Side-chain replacements in a nanobody against an oxidase-domain protein

The target is a pyridoxamine 5'-phosphate oxidase N-terminal domain-containing protein.

Target sequence: MLSDNTKEFLAGNHQAVLTTFRRDGGAQMSIITVGAYRAGAAFTTTDDRAKLMNLKRNPRCSLLVSQDSWRSYVVLEGQAHVLAADNTDAEELKHALRDVYRSASGGKEHPDWDDYDRAMVEDKRAAVVVVPDRVYGTAV

Starting nanobody, numbered sequentially rather than by an antibody scheme: EVQLVESGGGLVQAGGSLRLSCAASGSLFSLYDAGWYRQAPGKQRVVVASIDTGGSTKYSNSVKGRFTISRDNAKNTVYLQMNSLKPEDTAVYYCWLRDEDYIEYWGQGTQVTVSS

Predicted starting complex, target first:
Amino acid sequence: MLSDNTKEFLAGNHQAVLTTFRRDGGAQMSIITVGAYRAGAAFTTTDDRAKLMNLKRNPRCSLLVSQDSWRSYVVLEGQAHVLAADNTDAEELKHALRDVYRSASGGKEHPDWDDYDRAMVEDKRAAVVVVPDRVYGTAV
Amino acid sequence: EVQLVESGGGLVQAGGSLRLSCAASGSLFSLYDAGWYRQAPGKQRVVVASIDTGGSTKYSNSVKGRFTISRDNAKNTVYLQMNSLKPEDTAVYYCWLRDEDYIEYWGQGTQVTVSS
């Protein structure tokens, strides 16, 4: 369960670095946009990205969320849970993707949800929820 | 955070032209897809045009052939050239940028009014 301080930090800060691990154990890092979601933080990505391929093989990851100035941060270290068309009901996935959009955009609604939903299917986009078992950083 | 400022709106007679500009802050503009929505009075916002990072464009049927979207990555600016304007093009026009995670950033909008 995320602390109130961590939840507040995630509500106000959305830029992040995700670390996943290749087969050889090397770190693969990417810049993503995240929001608080369920028991952790979430983002969306497409099924052809290295980060998603790595997480499907090894869900262990670390997610560093930072303020815009990069002066303060929180790391969520834990497990990724992937919601995608091949494992999630289409209606459930649609709402999960919309909810992640709302959170990662700072609470904004998409101006045309029907078009958003169409694009999510076309992109084969997945929602990835990072559920931490360790939380650390300067803003903890 | 990316900030967007639209400009170039105004009052124009039917058949006329306007060029909208959208200046983006930040150094990563070239990594974003860009586009324009518009919102007519009492209507939902609707897609007008988009341009991806590779320069590929898409247009709504209502503006195809009349509007041209372009981008200048050196100036962090996206443009919408609007020709052969009609009264039904009257709307607030919003610039947007979209990151790889499909998160969008929006400007405050610029009013376009087309008089008959």

All structures and binding effects here come from computation, not measurement.

The first variant combines D101N and I103L in the binder's CDR3. Asp101 rests against the target's Ile32 and hydrogen-bonds with Thr33 and Thr44, while Ile103 nestles among the target's Thr33, Tyr101, Ala104 and Ser105. Compared with the starting design, predicted binding is worse. No reliable bound arrangement emerges, and either replacement could be responsible.

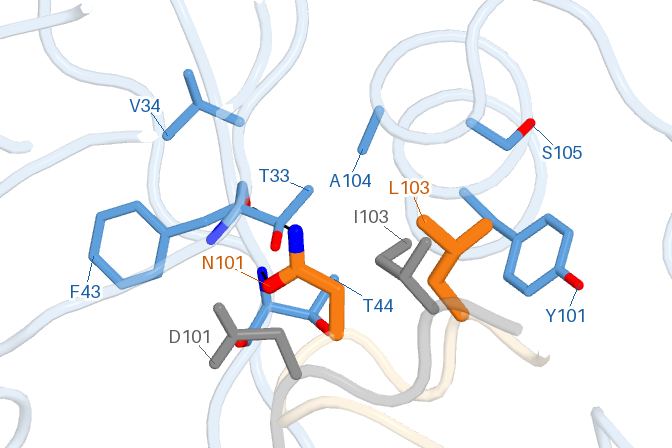
D101N and I103L near the target's Thr33, Thr44 and Tyr101, with old side chains gray, new ones orange and target residues blue. Dashes in these pictures mark polar contacts in a single prediction; a bond that most other predictions lack is treated as absent in the text.

Next, I103P changes only that isoleucine, which touches both a target strand and a helix. What follows in the prediction is severe impairment. The placement becomes uncertain, probably because proline restricts the loop's backbone and cannot fill the same space.

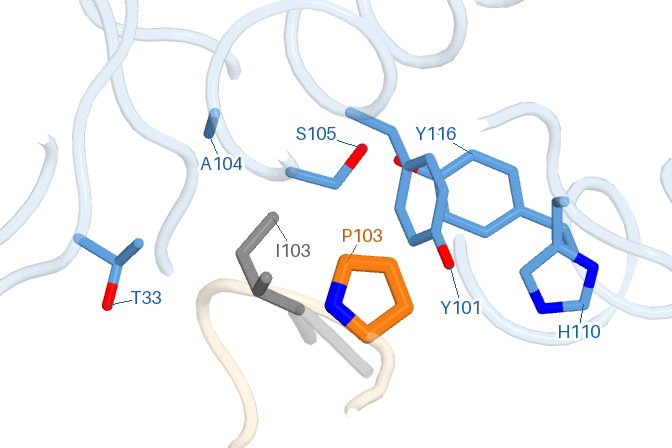
I103P laid onto the earlier design's pose, beside the target's Thr33, Tyr101, Ala104 and Ser105.

D101N alone swaps the aspartate bonded to the target's Thr33 and Thr44 for its neutral amide. This appears to compromise modelled binding. Asn101 still hydrogen-bonds to both threonines, but the Ile32 packing goes. Elsewhere, the binder's Arg45, Tyr102 and Glu104 lose interactions with the target's Pro111, Arg125 and His110, respectively, suggesting that the binder settles differently.

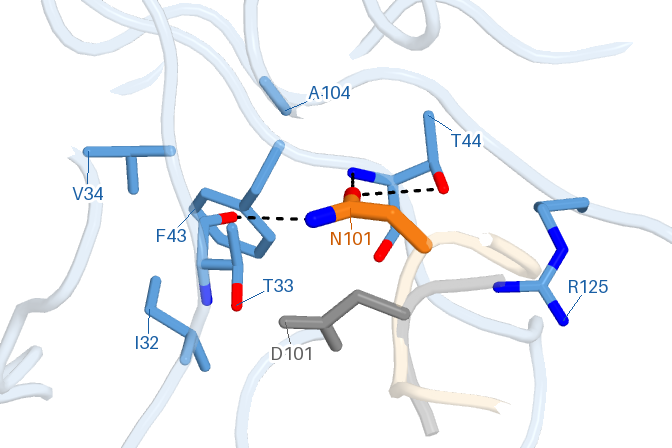
D101N among the target's Ile32, Thr33 and Thr44.

D99G with D101Y replaces both CDR3 aspartates that hydrogen-bond to the target's Thr33. The binder is predicted to hold on far more loosely than the starting design, still the best so far. Its position is unresolved. Glycine gives up a polar side chain and tyrosine may crowd the strands, but their effects cannot be separated.

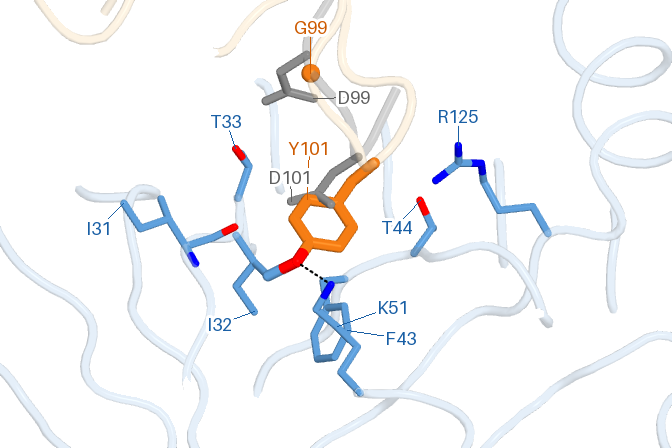
D99G and D101Y near the target's Ile32, Thr33 and Thr44.

D99E lengthens the binder's Asp99, a hydrogen-bond partner of the target's Thr33, by one carbon. The computed result is much worse, with no dependable binding geometry. Since the charge is unchanged, the exact placement of the carboxylate probably matters.

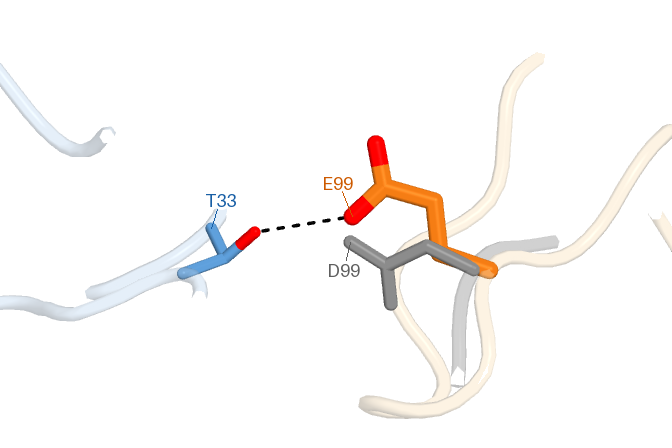
D99E beside the target's Thr33.

The next variant pairs Y102E with I103V. The binder's Tyr102 lies against the target's Tyr116, Ala119, Met120 and Arg125, and Ile103 fills the neighboring site by Ala104. A large loss of binding is predicted. No convincing complex forms, plausibly because both replacements remove nonpolar surface.

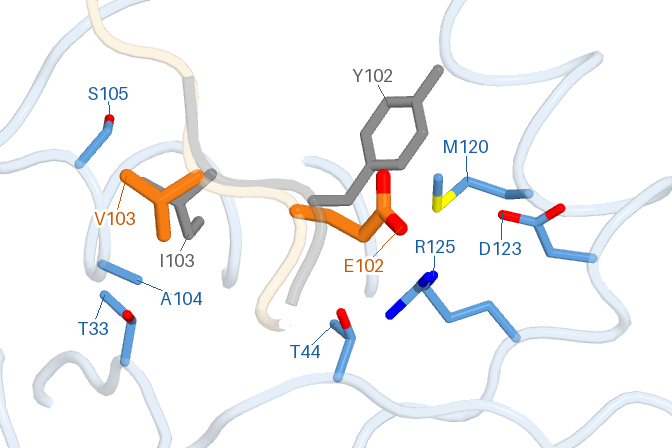
Y102E and I103V laid onto the earlier design's pose, near the target's Ala104, Met120 and Arg125.

Y102E by itself exchanges the ring lying against the target's Tyr116 and Met120 for an acid. It appears to weaken computed binding sharply, even without the valine. The binder finds no clear seat. Although the target's Arg125 is nearby, a carboxylate seems a poor substitute for broad ring packing.

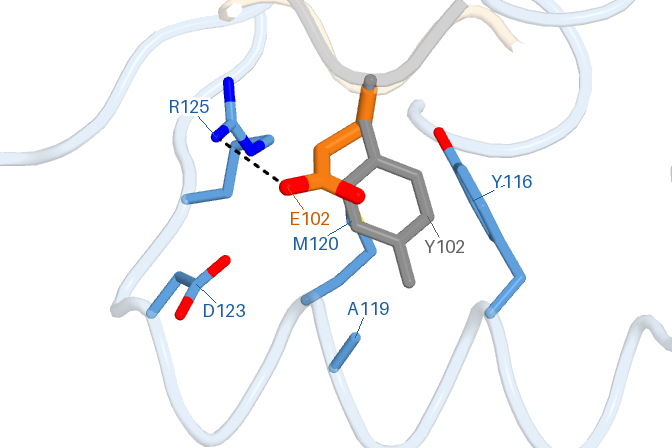
Y102E near the target's Tyr116, Met120, Asp123 and Arg125.

D99Y puts an aromatic ring where the binder's aspartate bonds to the target's Thr33. The expected grip is far looser than that of the best design so far. The model cannot place the binder reliably, perhaps because tyrosine is too bulky to reproduce that short polar link.

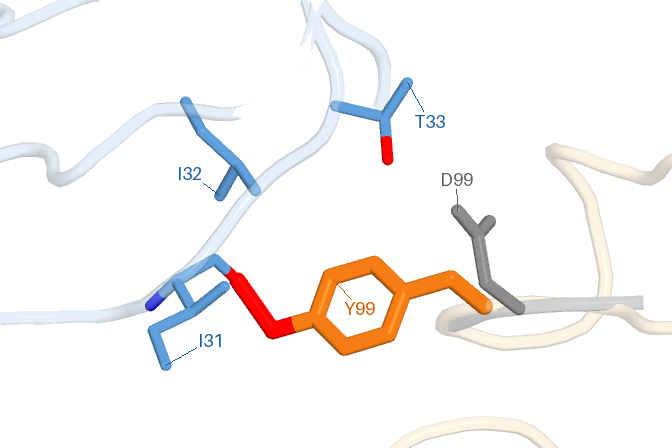
D99Y by the target's Ile31, Ile32 and Thr33.

Y102M and E104R come together, replacing the tyrosine beside the target's Met120 and a CDR3 glutamate that touches and hydrogen-bonds to its His110. Predicted binding is far worse, and the orientation is uncertain. Methionine lacks a flat ring and arginine reverses the charge, so either could contribute.

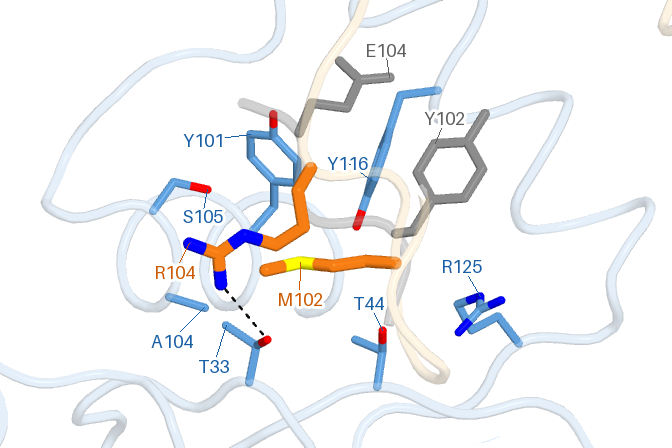
Y102M and E104R with the target's Tyr101, Tyr116 and Arg125.

Y105K changes a CDR3 tyrosine that only grazes the target's Thr33. The model shows essentially no net effect on binding. Lys105 has no lasting target contact, and the binder's Glu1 loses a backbone hydrogen bond to the target's Asp68. Neither that bond nor the ring seems to contribute much, and the starting design remains the reference.

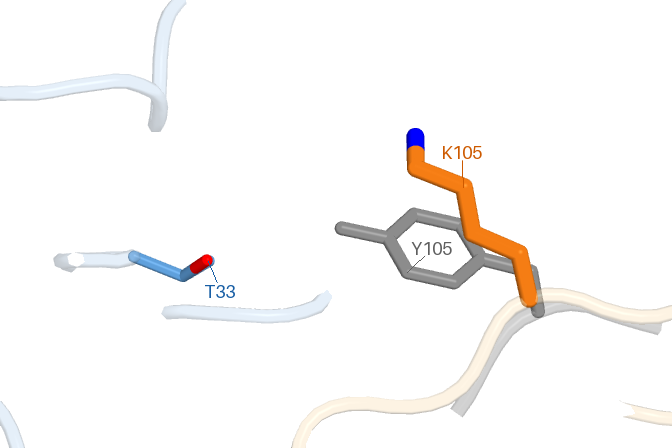
Y105K near the target's Thr33.

I103W enlarges the binder residue seated among the target's Thr33, Tyr101, Ala104 and Ser105. This appears to damage predicted binding badly. There is no trustworthy bound structure, and the likely explanation is that an indole is too large for a space that suits isoleucine.

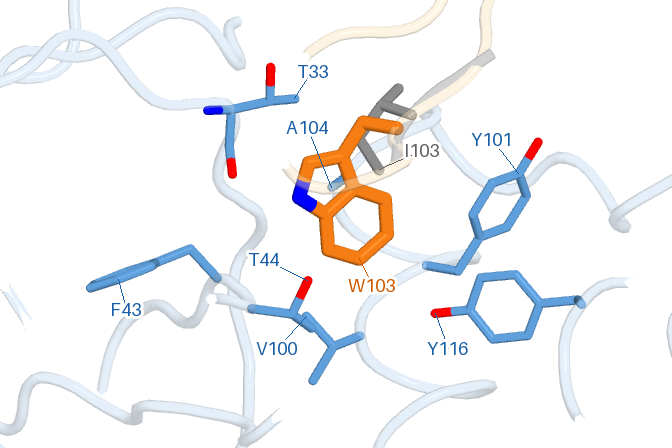
I103W among the target's Thr33, Tyr101 and Ala104.

D99Q with Y105I alters the aspartate bonded to the target's Thr33 and the tyrosine that brushes it. The binder is expected to hold on more loosely than the best design so far. Gln99 keeps the hydrogen bond, while Ile105 makes no persistent contact. The earlier tolerance of lysine at 105 points toward the glutamine as the cause, though this pair does not isolate it.

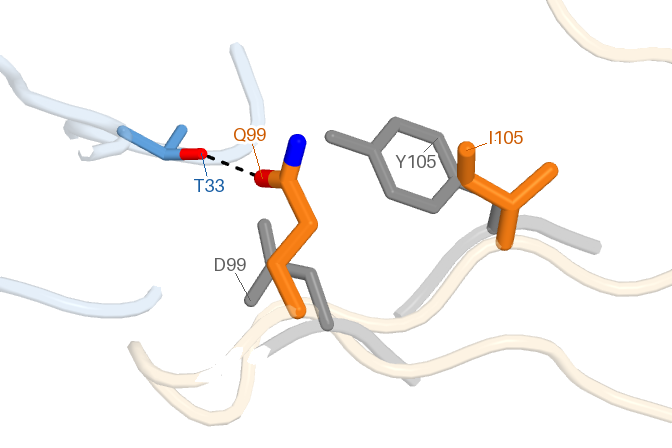
D99Q and Y105I around the target's Thr33.

Y102D places a short acid where the binder's tyrosine meets the target's Tyr116, Ala119 and Met120. The prediction is far worse, without a well-defined complex. As with glutamate, lost packing is a likely reason, and the target's nearby Asp123 may also repel the new charge.

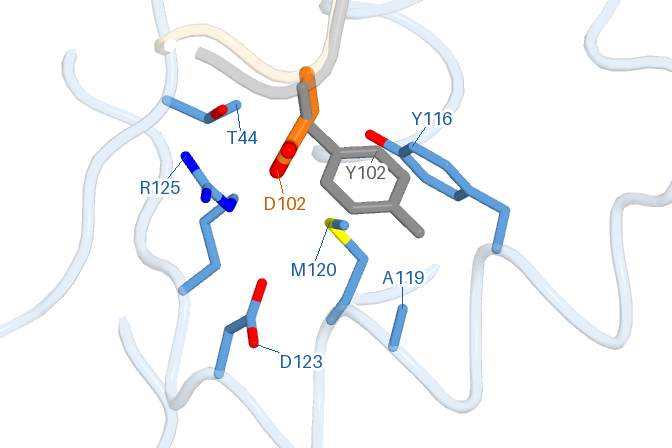
Y102D laid onto the earlier design's pose, by the target's Tyr116, Met120, Asp123 and Arg125.

E100Q accompanies D101W in the next variant. In CDR3, Glu100 forms a salt bridge with the target's Arg49 and a backbone hydrogen bond with Arg125, while Asp101 sits against Ile32, Thr33 and Thr44. The computed consequence is heavy impairment. With the binder's placement in doubt, neither the neutralized charge nor the added bulk can be singled out.

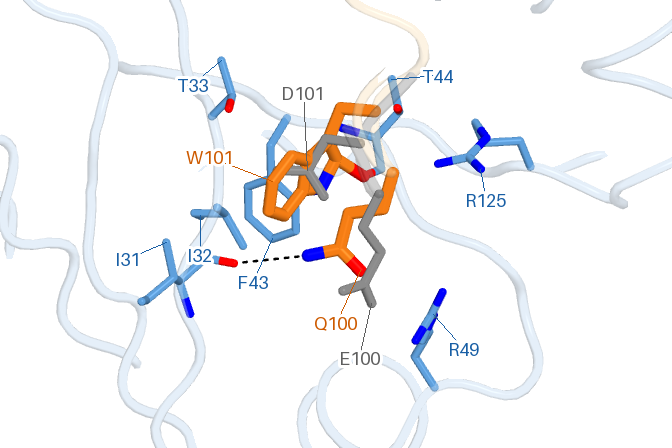
E100Q and D101W near the target's Thr33, Thr44, Arg49 and Arg125.

D101T with Y102Q changes the aspartate at the target's Thr44 and the tyrosine at its Met120. Together they appear to reduce modelled binding greatly. No credible arrangement is found. Losing the ring could be enough, judging by the earlier replacements at 102, so this says little about threonine.

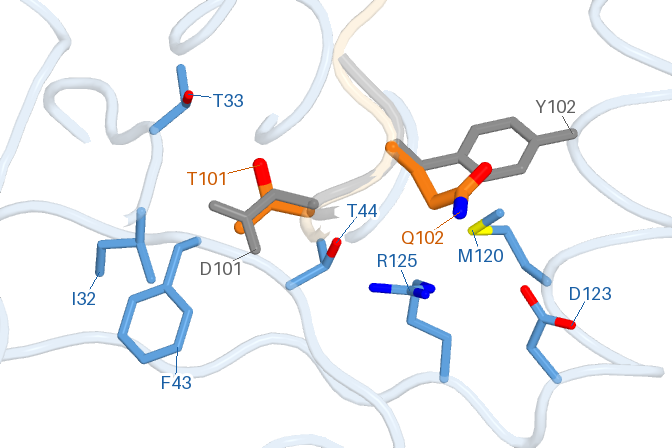
D101T and Y102Q near the target's Thr33, Thr44, Met120 and Arg125.

Y102F removes only the hydroxyl from the binder's ring against the target's Tyr116, Ala119, Met120 and Arg125. The predicted hold is far looser than that of the best design so far, and the docking becomes uncertain. A ring alone seems insufficient. The hydroxyl may serve the polar edge of this site, but the modelled contacts show no hydrogen bond that would explain the loss.

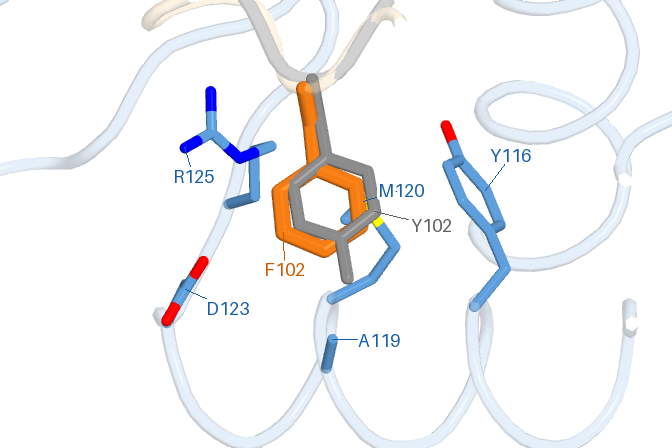
Y102F beside the target's Tyr116, Met120, Asp123 and Arg125.

K58R and D101G change a CDR2 lysine with no regular target contact and the aspartate against the target's Ile32, Thr33 and Thr44. Predicted binding is better, and both are carried forward as the best design so far. Arg58 makes no stable contact either. Gly101 retains just a backbone hydrogen bond to the target's Thr44, and the binder's Glu100 gains a hydrogen bond to the target's Thr45. Glycine may let the loop settle more comfortably, although neither replacement is tested alone.

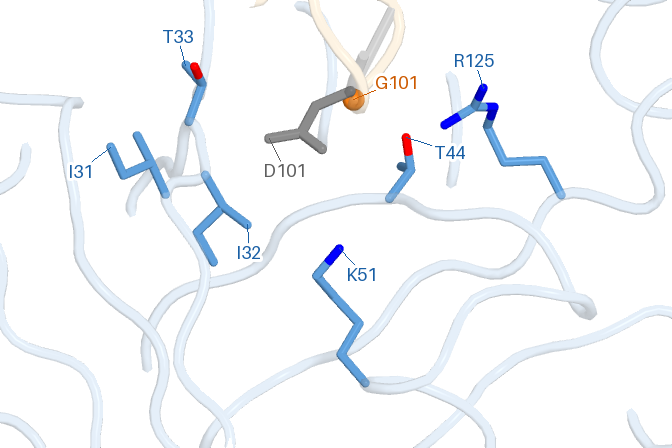
D101G near the target's Ile32, Thr33, Thr44 and Lys51.

On that background, Y32R replaces a CDR1 tyrosine that has no consistent contact with the target. What follows is a further predicted enhancement, so it is kept. Arg32 has no consistent contact either, leaving the gain unexplained by direct interactions. An effect on loop shape or overall charge is possible.

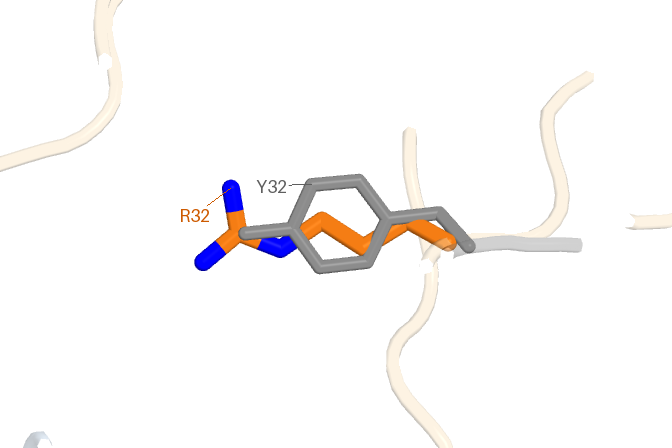
Y32R on the binder, with no target residue close enough to be drawn.

The best design overall carries Y32R, K58R and D101G. It is predicted to bind far better than the start, with moderate confidence in the modelled interface.

Final sequence: EVQLVESGGGLVQAGGSLRLSCAASGSLFSLRDAGWYRQAPGKQRVVVASIDTGGSTRYSNSVKGRFTISRDNAKNTVYLQMNSLKPEDTAVYYCWLRDEGYIEYWGQGTQVTVSS

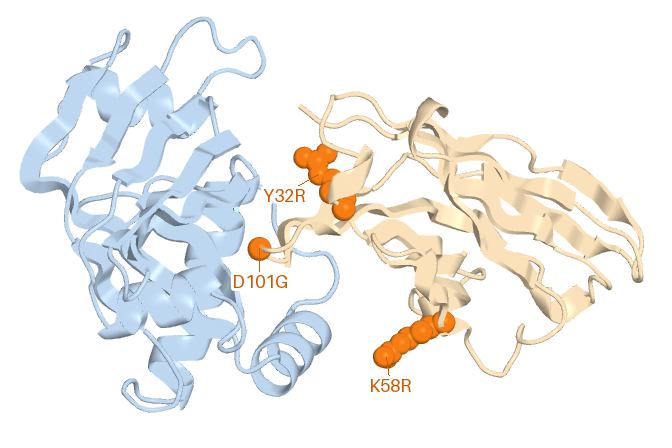
The whole final complex, with the target pale blue, the binder pale orange and the side chains that differ from the start as orange spheres.

The predictions favor a binder whose CDR3 positions 99 to 104 carry the interface. They favor a short acid, Asp99, at the target's Thr33, and a compact branched hydrophobe, Ile103, among its Thr33, Tyr101, Ala104 and Ser105. Position 102 seems to need tyrosine specifically, against the target's Tyr116, Ala119, Met120 and Arg125. At 101, the best design uses glycine and a backbone bond to the target's Thr44.

The binder's Glu100 ends up salt-bridged to the target's Arg49 and Lys51, and Glu104 hydrogen-bonds to its His110. Both acids look worth keeping, though neither is replaced alone. Around the edge, the binder's Glu1, Leu28, Leu31 and Trp106 meet the target's Lys108, Gln15, Ile31 and Pro111, respectively.

The models argue against longer side chains at binder position 99, asparagine and probably large rings at 101, any of the tested substitutes at 102, and proline or tryptophan at 103. They leave more freedom at 105 and outside the direct contacts, where the best design has arginines at 32 and 58.